# Design review: a nanobody against a Bacteroidota barstar-domain protein

The surface under the binder is a set of β-strands and their adjoining loops, where hydrophobic side chains sit among polar and charged ones. It belongs to a barstar (barnase inhibitor) domain-containing protein from Bacteroidota, and the sequence shown may be a single domain of that protein. The binder is a 121-residue nanobody (VHH). Every structure and every effect of a mutation described here is computed, not measured.

Target: MWSDSLYYLNIFHDEELSVHHNTTELIDFLKTIPELKQTGNFTFSNSSQFSIAIDLILLYTRHLNSWNDNDTDQSKTNLIAIVCTKDNLENFERLKRIFIKIAAFVNWKLEDEHTDDGIENYIIWSPG

Starting nanobody: QVQLVESGGGLVQAGGSLRLSCAASGFEFDPSRNWWYRQAPGKEREWVAAINAVDGDTWYADSVKGRFTISRDNAKNTVYLQMNSLKPEDTAVYYCNVLSFNRQIGRDHYWGQGTQVTVSA

Computed backbone of the complex, before any changes:
């Protein structure tokens, strides 16, 4: 269930999650992003120097909204799921720049599950 | 069944202190973050403080930095918000929230019912 206080974002190639990236290579790239800190094998949070709360998880799954059978192949990632704090427009633009960098690295879309205006599954950014 | 129960709210004079508790039951964490939010009458709900359940890192809204402290007791599955140097502007209903990454339901948020904090001049 969505909260009015949080953004729910996804980075993926297509709705069928048919394209994956190498997980280790993706983790190595995420470690170069100063606003993020790895907190588990497949999880990242905002670093202590960044005041906006971010939670990010790498998944290999069949469905965007049902994560059954996740972890069947830990070398593959086909979904990057993100939850982060709503604040103001300036901070949302900062968040988007971070996530677009990630989306561009994997050459996938960045989606907002539910916009402030009530638009579902809005594509914030797509590779060109 | 997931339950979050806030307690510790009340009426306090400006400059005083309160300690809020959020007792959690009925869910597994992997990974998760605990949050405190507040909502004043006629205002939007705003983020106050967060703690990472895994490594204990903490974050605070600018309006409460230096006055509020979030902490967690993992043995009791309880999150606390110590509020010092309270101001009338801190008057609000305070909610705890848990972000759960659950393999069956994805990302979900569990909210408590809230506890009222009233700070008199």
């Amino acid at each position: 269930m969505w909260s009015d206080s949080l953004y729910y974002l996804n980075i993926f190639h297509d709705e069928e999650l048919s394209v994956h990236h190498n997980t280790t290579e993706l983790i190595d790239f995420l470690k170069t992003i100063p606003e993020l800190k790895q907190t588990g094998n497949f999880t990242f949070s905002n670093s202590s120097q960044f005041s906006i709360a971010i939670d990010l998880i790498l998944l290999y799954t069949r469905h965007l909204n049902s994560w059954n059978d996740n972890d069947t192949d830990q070398s593959k990632t086909n979904l990057i799921a993100i939850v982060c704090t709503k604040d103001n427009l300036e901070n949302f633009e900062r968040l988007k720049r971070i996530f677009i960098k990630i989306a561009a690295f994997v050459n996938w879309k960045l989606e907002d599950e539910h916009t402030d205006d009530g638009i579902e599954n809005y594509i914030i950014w797509s590779p060109g | 069944q997931v339950q979050l129960v806030e307690s510790g709210g009340g009426l306090v004079q400006a400059g005083g202190s309160l300690r809020l508790s959020c007792a959690a039951s009925g869910f597994e964490f992997d990974p998760s973050r605990n949050w405190w939010y507040r909502q004043a009458p006629g205002k939007e709900r705003e983020w106050v403080a967060a703690i990472n359940a895994v490594d204990g890192d903490t974050w605070y809204a600018d309006s409460v930095k230096g006055r509020f402290t979030i902490s967690r007791d993992n043995a009791k599955n309880t999150v606390y918000l110590q509020m010092n140097s309270l101001k009338p502007e801190d008057t609000a209903v305070y909610y705890c929230n848990v972000l759960s990454f659950n393999r069956q339901i994805g990302r979900d948020h569990y909210w408590g019912q809230g506890t009222q904090v009233t700070v008199s001049a």

Residues are numbered sequentially along each chain, not by an antibody scheme. Mutations are always in the binder. Each design is made from, and compared with, the working design, meaning the best one so far.

## 1. G106D

In the G106D variant, recognition of the target is predicted to be poorer. G106, in CDR3, only grazes target W67, and with aspartate there the complex cannot be placed reliably. The loop may need glycine's flexibility, or a carboxylate may sit badly beside the tryptophan ring. The starting sequence remains the working design.

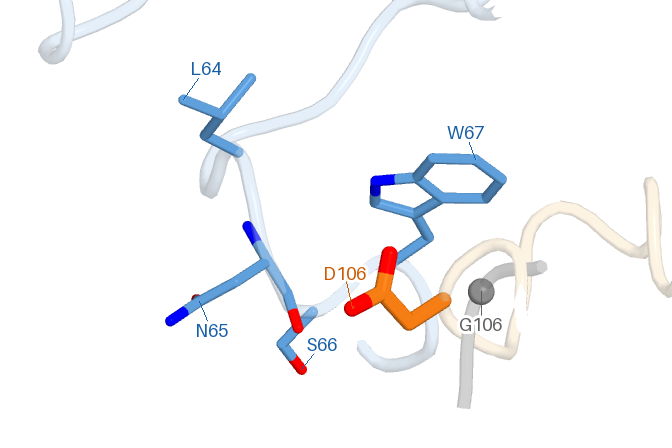
G106D near target L64, N65, S66 and W67, with the old side chain in gray, the new one in orange and target residues in blue. Each close-up shows one of several predicted models, with close polar atoms joined by dashes; the text goes by what most predictions agree on, which may be fewer bonds.

## 2. Q104E

Q104E is predicted to be an affinity-neutral change. Glutamine and glutamate at this CDR3 position both just brush target N68, so the added charge seems to have little to gain or disturb. The mutation is not kept.

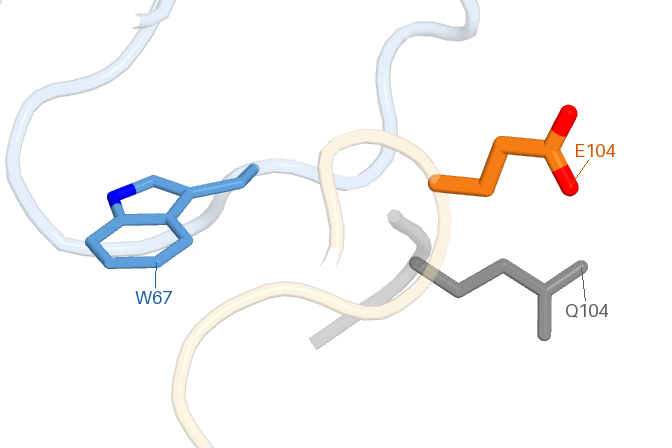
Q104E near target W67, with the old binder laid onto the new pose.

## 3. D55E + F101I

With D55E + F101I, the binder is expected to hold the target more loosely. Binder D55, in CDR2, forms a salt bridge with target K37, while F101, in CDR3, rests against target D55, I57 and V83. The variant has no dependable binding mode. Glutamate keeps the charge but lengthens the side chain, and isoleucine stays hydrophobic but gives up the broad ring. Either could be responsible, and both are dropped.

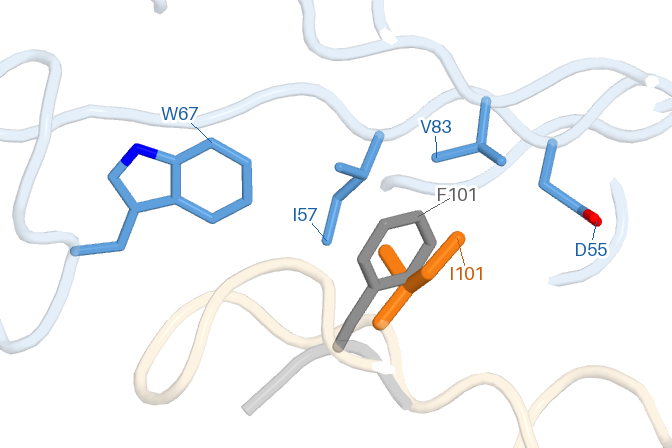
F101I with target D55, I57, W67 and V83.

## 4. N52R

Predicted recognition of the target is better in the N52R variant. The CDR2 asparagine hydrogen-bonds to target S45. Arginine keeps that bond, adds one to the backbone of target N46, and lies against target T39 and S45. Its reach and extra hydrogen-bond donors appear to outweigh the cost of a positive charge near target K37.

Elsewhere, binder V54 now meets target T39, binder R103 meets target I57, and binder W111 meets target S5. Binder D57 loses its salt bridge to target K37, and binder R33 loses its packing against target D55 while keeping their salt bridge. N52R enters the working design.

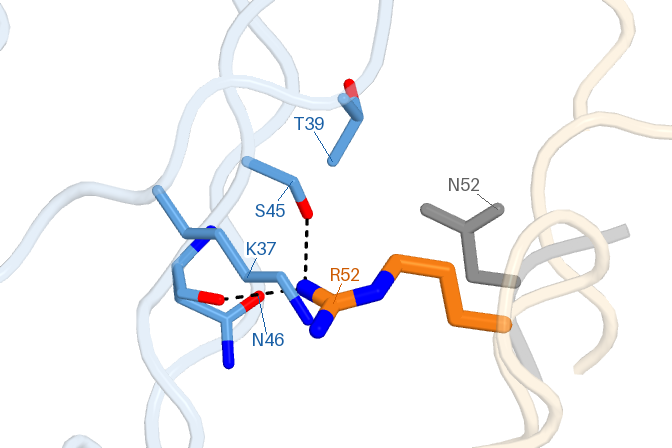
N52R with target K37, T39, S45 and N46.

## 5. R33N

R33N is an affinity-reducing change in the modelled complex. R33, in CDR1, hydrogen-bonds to target S45, N46 and the backbone of I54, leans on target A53, and forms a salt bridge with target D55. Asparagine only skims these residues, probably because it is too short, and it has no charge to pair with the aspartate. Binder W35 picks up target T85, while binder H109 loses target L6. R33 stays.

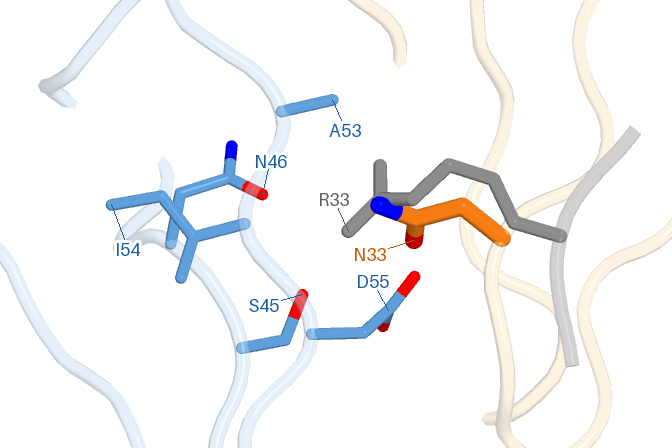
R33N with target S45, N46, A53, I54 and D55.

## 6. R103P

The R103P binder is predicted to bind more tightly. In CDR3, R103 lies against target F42, I57, L59 and D71, with a salt bridge to D71 and a hydrogen bond to the backbone of target L58. Proline keeps only the hydrophobic contacts with I57 and L59. Binder W35 also loses target A53, and binder R52 loses target T39.

A shorter contact list does not explain a gain. Proline may stiffen the loop in a useful shape while presenting a nonpolar ring to nonpolar partners. R103P joins N52R in the working design.

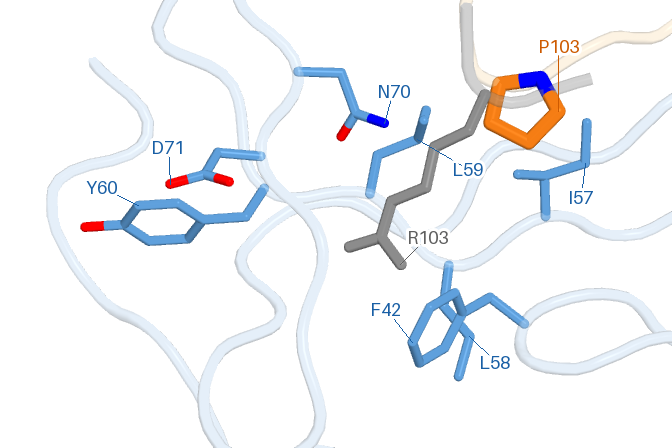
R103P with target F42, I57, L58, L59, Y60, N70 and D71.

## 7. L99R + F101V

In the L99R + F101V variant, predicted recognition is far poorer. L99, in CDR3, contacts target D55 and V83, and in the working design F101 now spans target D55, L56, I57, W67, A81, I82 and V83. The mutated binder finds no reliable position on the target. Arginine brings charge next to a hydrophobic patch, and valine is much smaller than the ring it replaces, but their effects cannot be separated. Neither is kept.

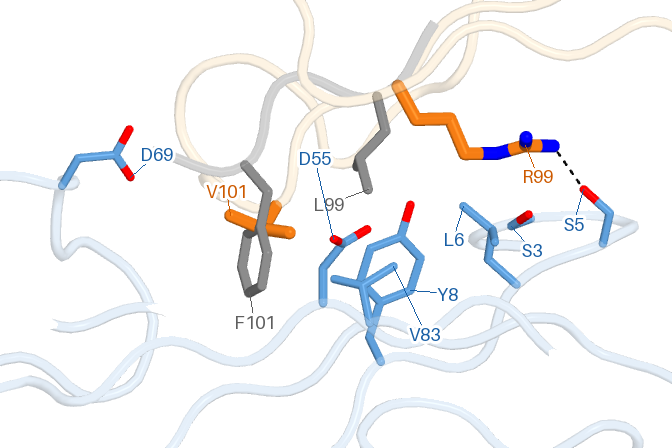
L99R + F101V with target S3, S5, L6, Y8, D55, D69 and V83.

## 8. R52F + G106W

R52F + G106W is computed to reduce affinity sharply, and the placement of the binder becomes uncertain. Phenylalanine cannot make the side-chain hydrogen bonds that R52 offers target S45 and N46. Tryptophan adds great bulk where glycine just reaches target W67. Both are plausible causes, and the working design is unchanged.

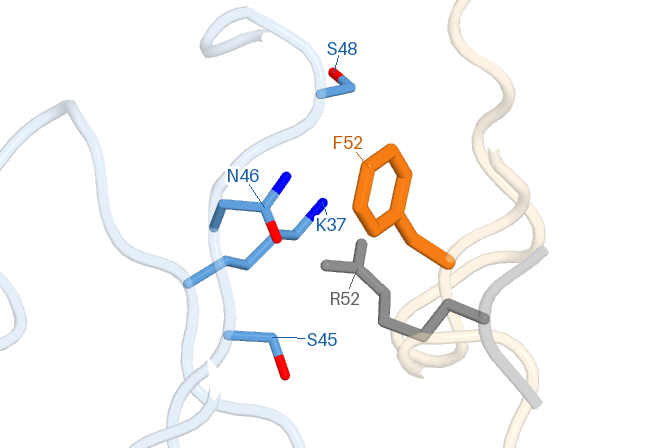
R52F with target K37, S45, N46 and S48.

## 9. F101D

With F101D, the binder is expected to bind far more loosely, and no trustworthy complex emerges. This mutation tests position 101 alone. It replaces a ring nestled among target L56, I57, W67, A81, I82 and V83 with a small carboxylate, which is costly to bury and would probably be repelled by target D55. F101 stays.

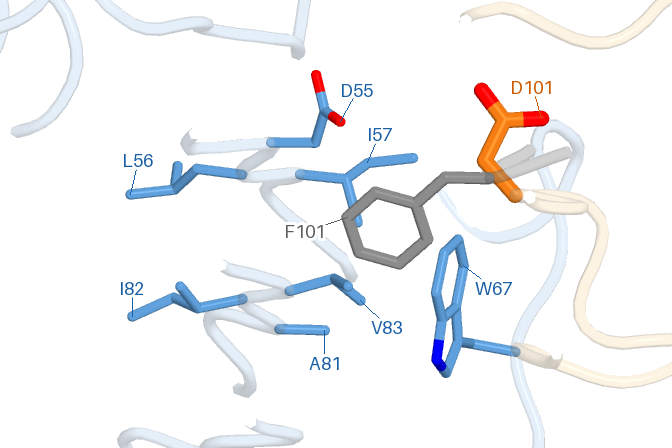
F101D with target D55, L56, I57, W67, A81, I82 and V83.

## 10. W35H

Recognition is predicted to be much poorer in the W35H variant. W35, in CDR1, sits against target L6, whereas the smaller, more polar histidine holds no consistent contact with the target. Binder W59 gains a contact with target S48. The penalty is large for so modest a visible loss, so the tryptophan may also support the neighboring binder loops. It is retained.

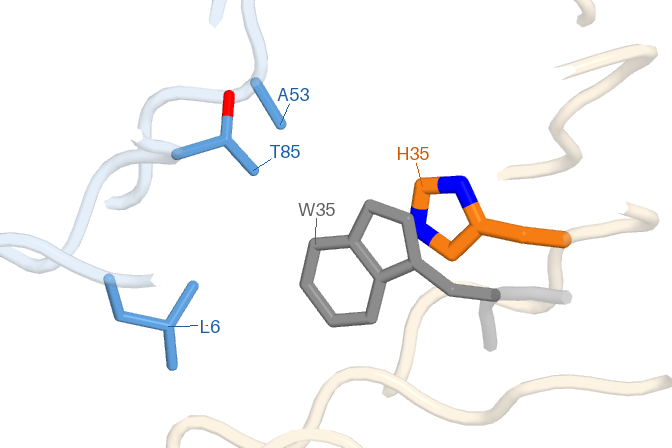
W35H with target L6, A53 and T85.

## 11. R52Y + H109I

R52Y + H109I is a strongly affinity-reducing change by prediction, leaving the binding mode unresolved. Tyrosine can hydrogen-bond, but its rigid ring may be unable to follow arginine's path to target S45 and N46. Isoleucine replaces a CDR3 histidine that touches target L6, which looks chemically reasonable but is not tested alone. Both mutations are set aside.

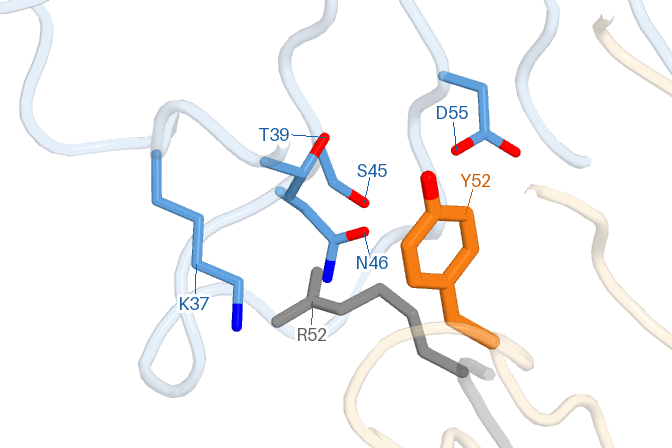
R52Y with target K37, T39, S45, N46 and D55.

## 12. R52F + Q104L

The R52F + Q104L binder is predicted to bind much more loosely, again without a credible docked structure. Q104 has no stable contact with the target in the working design, whereas R52 is hydrogen-bonded to it. Suspicion therefore falls on R52F, which is shared with design 8, though neither design isolates it. The pair is dropped.

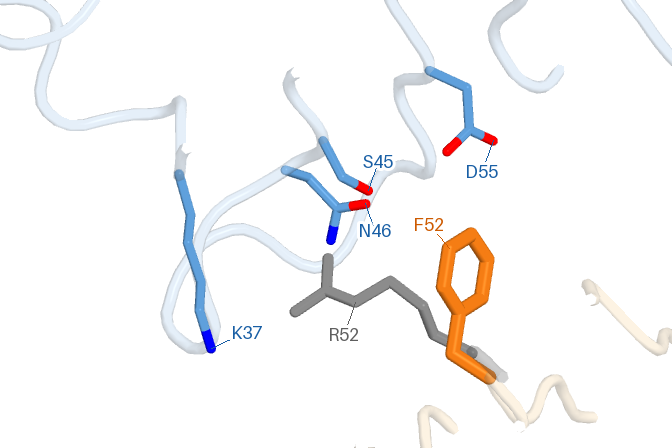
R52F with target K37, S45, N46 and D55, the variant laid onto the earlier design's pose.

## 13. R52P

In the R52P variant, modelled recognition is far poorer and the complex is ill-defined. Proline removes the hydrogen bonds to target S45 and N46 and may also distort CDR2. Taken with asparagine and the aromatic variants, this suggests that position 52 needs a flexible hydrogen-bond donor, preferably a long one. R52 stays.

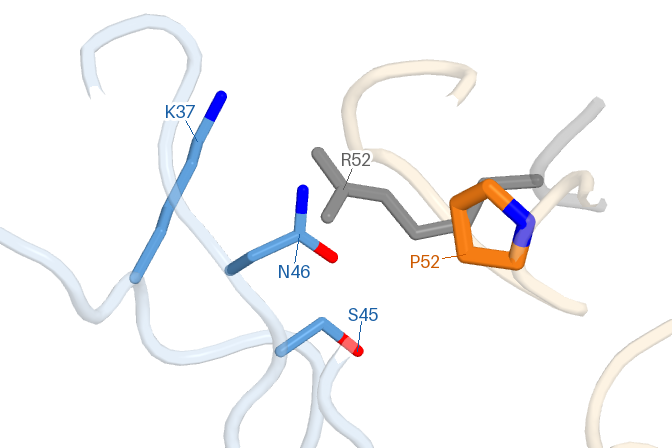
R52P with target K37, S45 and N46.

## 14. L99G

L99G is predicted to cut affinity severely. Leucine's contacts with target D55 and V83 disappear, and glycine makes no lasting ones. The losses spread: binder P103 leaves target I57, binder R107 leaves target V83, and binder W111 leaves target S5, although binder R52 regains target T39. L99 seems to help seat CDR3 as a whole, and it is retained.

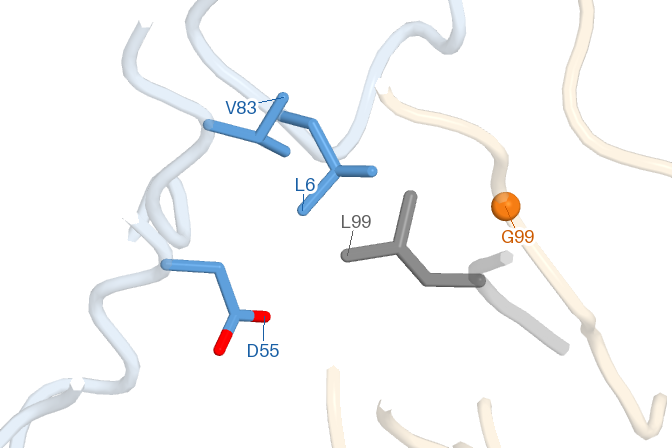
L99G with target L6, D55 and V83.

## 15. L99Y

With L99Y, the binder is expected to bind more loosely. Tyrosine keeps the contacts with target D55 and V83 and extends to target L6. However, binder W35 and H109 both lose L6, with W35 touching target A53 instead. The larger ring appears to displace its own neighbors. Since glycine is also unfavorable, the space probably suits a side chain of about leucine's size, and L99 stays.

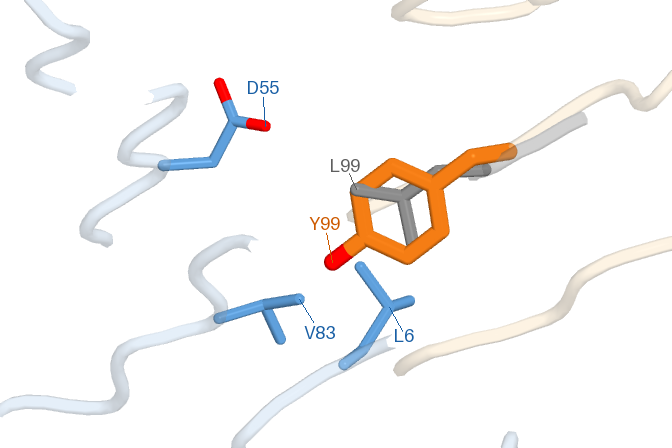
L99Y with target L6, D55 and V83.

## 16. S32T + Q104V

Predicted recognition is far better in the S32T + Q104V variant. Neither original residue holds a consistent contact with the target. Afterwards, T32 in CDR1 only grazes target D55, V104 still has no stable partner, and binder L99 loses its contact with target D55.

The contacts do not account for the gain. Both new residues are β-branched and might restrict their loops to favorable shapes, but neither can be credited alone. Both enter the working design.

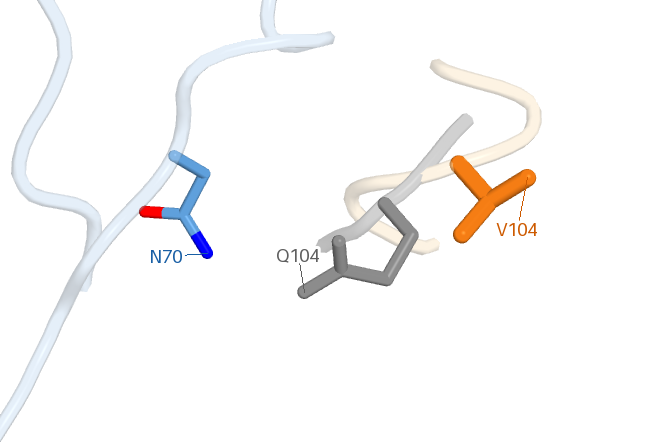
Q104V near target N70.

## 17. R107L

R107L is computed to be a strongly affinity-reducing change, and the binder can no longer be positioned with confidence. R107, in CDR3, lies along target Y8, W67 and V83 and forms a salt bridge with target E113. Leucine offers hydrophobic surface, but it lacks the reach and charge that probably let arginine serve both roles. R107 stays.

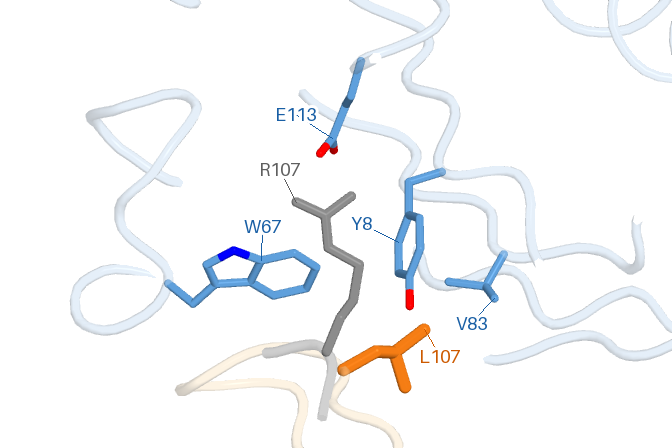
R107L with target Y8, W67, V83 and E113.

## The final design

The best design overall is design 16, which carries S32T + N52R + R103P + Q104V. It is predicted to bind far better than the starting nanobody, and its interface is modelled with confidence.

Final nanobody: QVQLVESGGGLVQAGGSLRLSCAASGFEFDPTRNWWYRQAPGKEREWVAAIRAVDGDTWYADSVKGRFTISRDNAKNTVYLQMNSLKPEDTAVYYCNVLSFNPVIGRDHYWGQGTQVTVSA

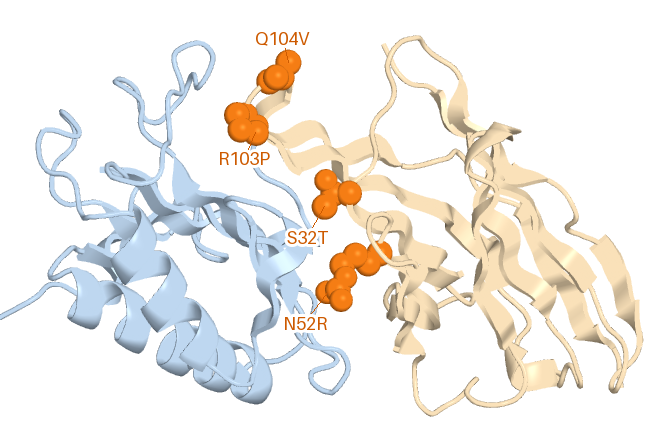
The final complex, with the target in pale blue, the binder in pale orange and the side chains that differ from the start as orange spheres.

## What this target wants

The predictions favor a hydrophobic center built from CDR3. Binder position 101 suits a broad aromatic ring among target I57, W67, V83 and their neighbors. Position 99 suits a medium aliphatic side chain against target V83, and position 103 does well with proline against target I57 and L59. Beside these, binder W35 covers target L6.

Around that center, the predictions favor arginines. Binder R33 pairs with target D55, binder R107 pairs with target E113, and binder R52 hydrogen-bonds to target S45 and N46. Binder D55 keeps its salt bridge with target K37, though it is never tested alone. T32 and V104 are favored as a pair despite having little direct contact.

The changes to avoid, by the same predictions, are shortening R33 or R107, putting proline or probably an aromatic ring at 52, shrinking W35, making L99 much smaller or larger, and placing aspartate at 101 or 106. Extra contacts alone are a poor guide, since a residue that reaches more of the target may cost its neighbors their own hold.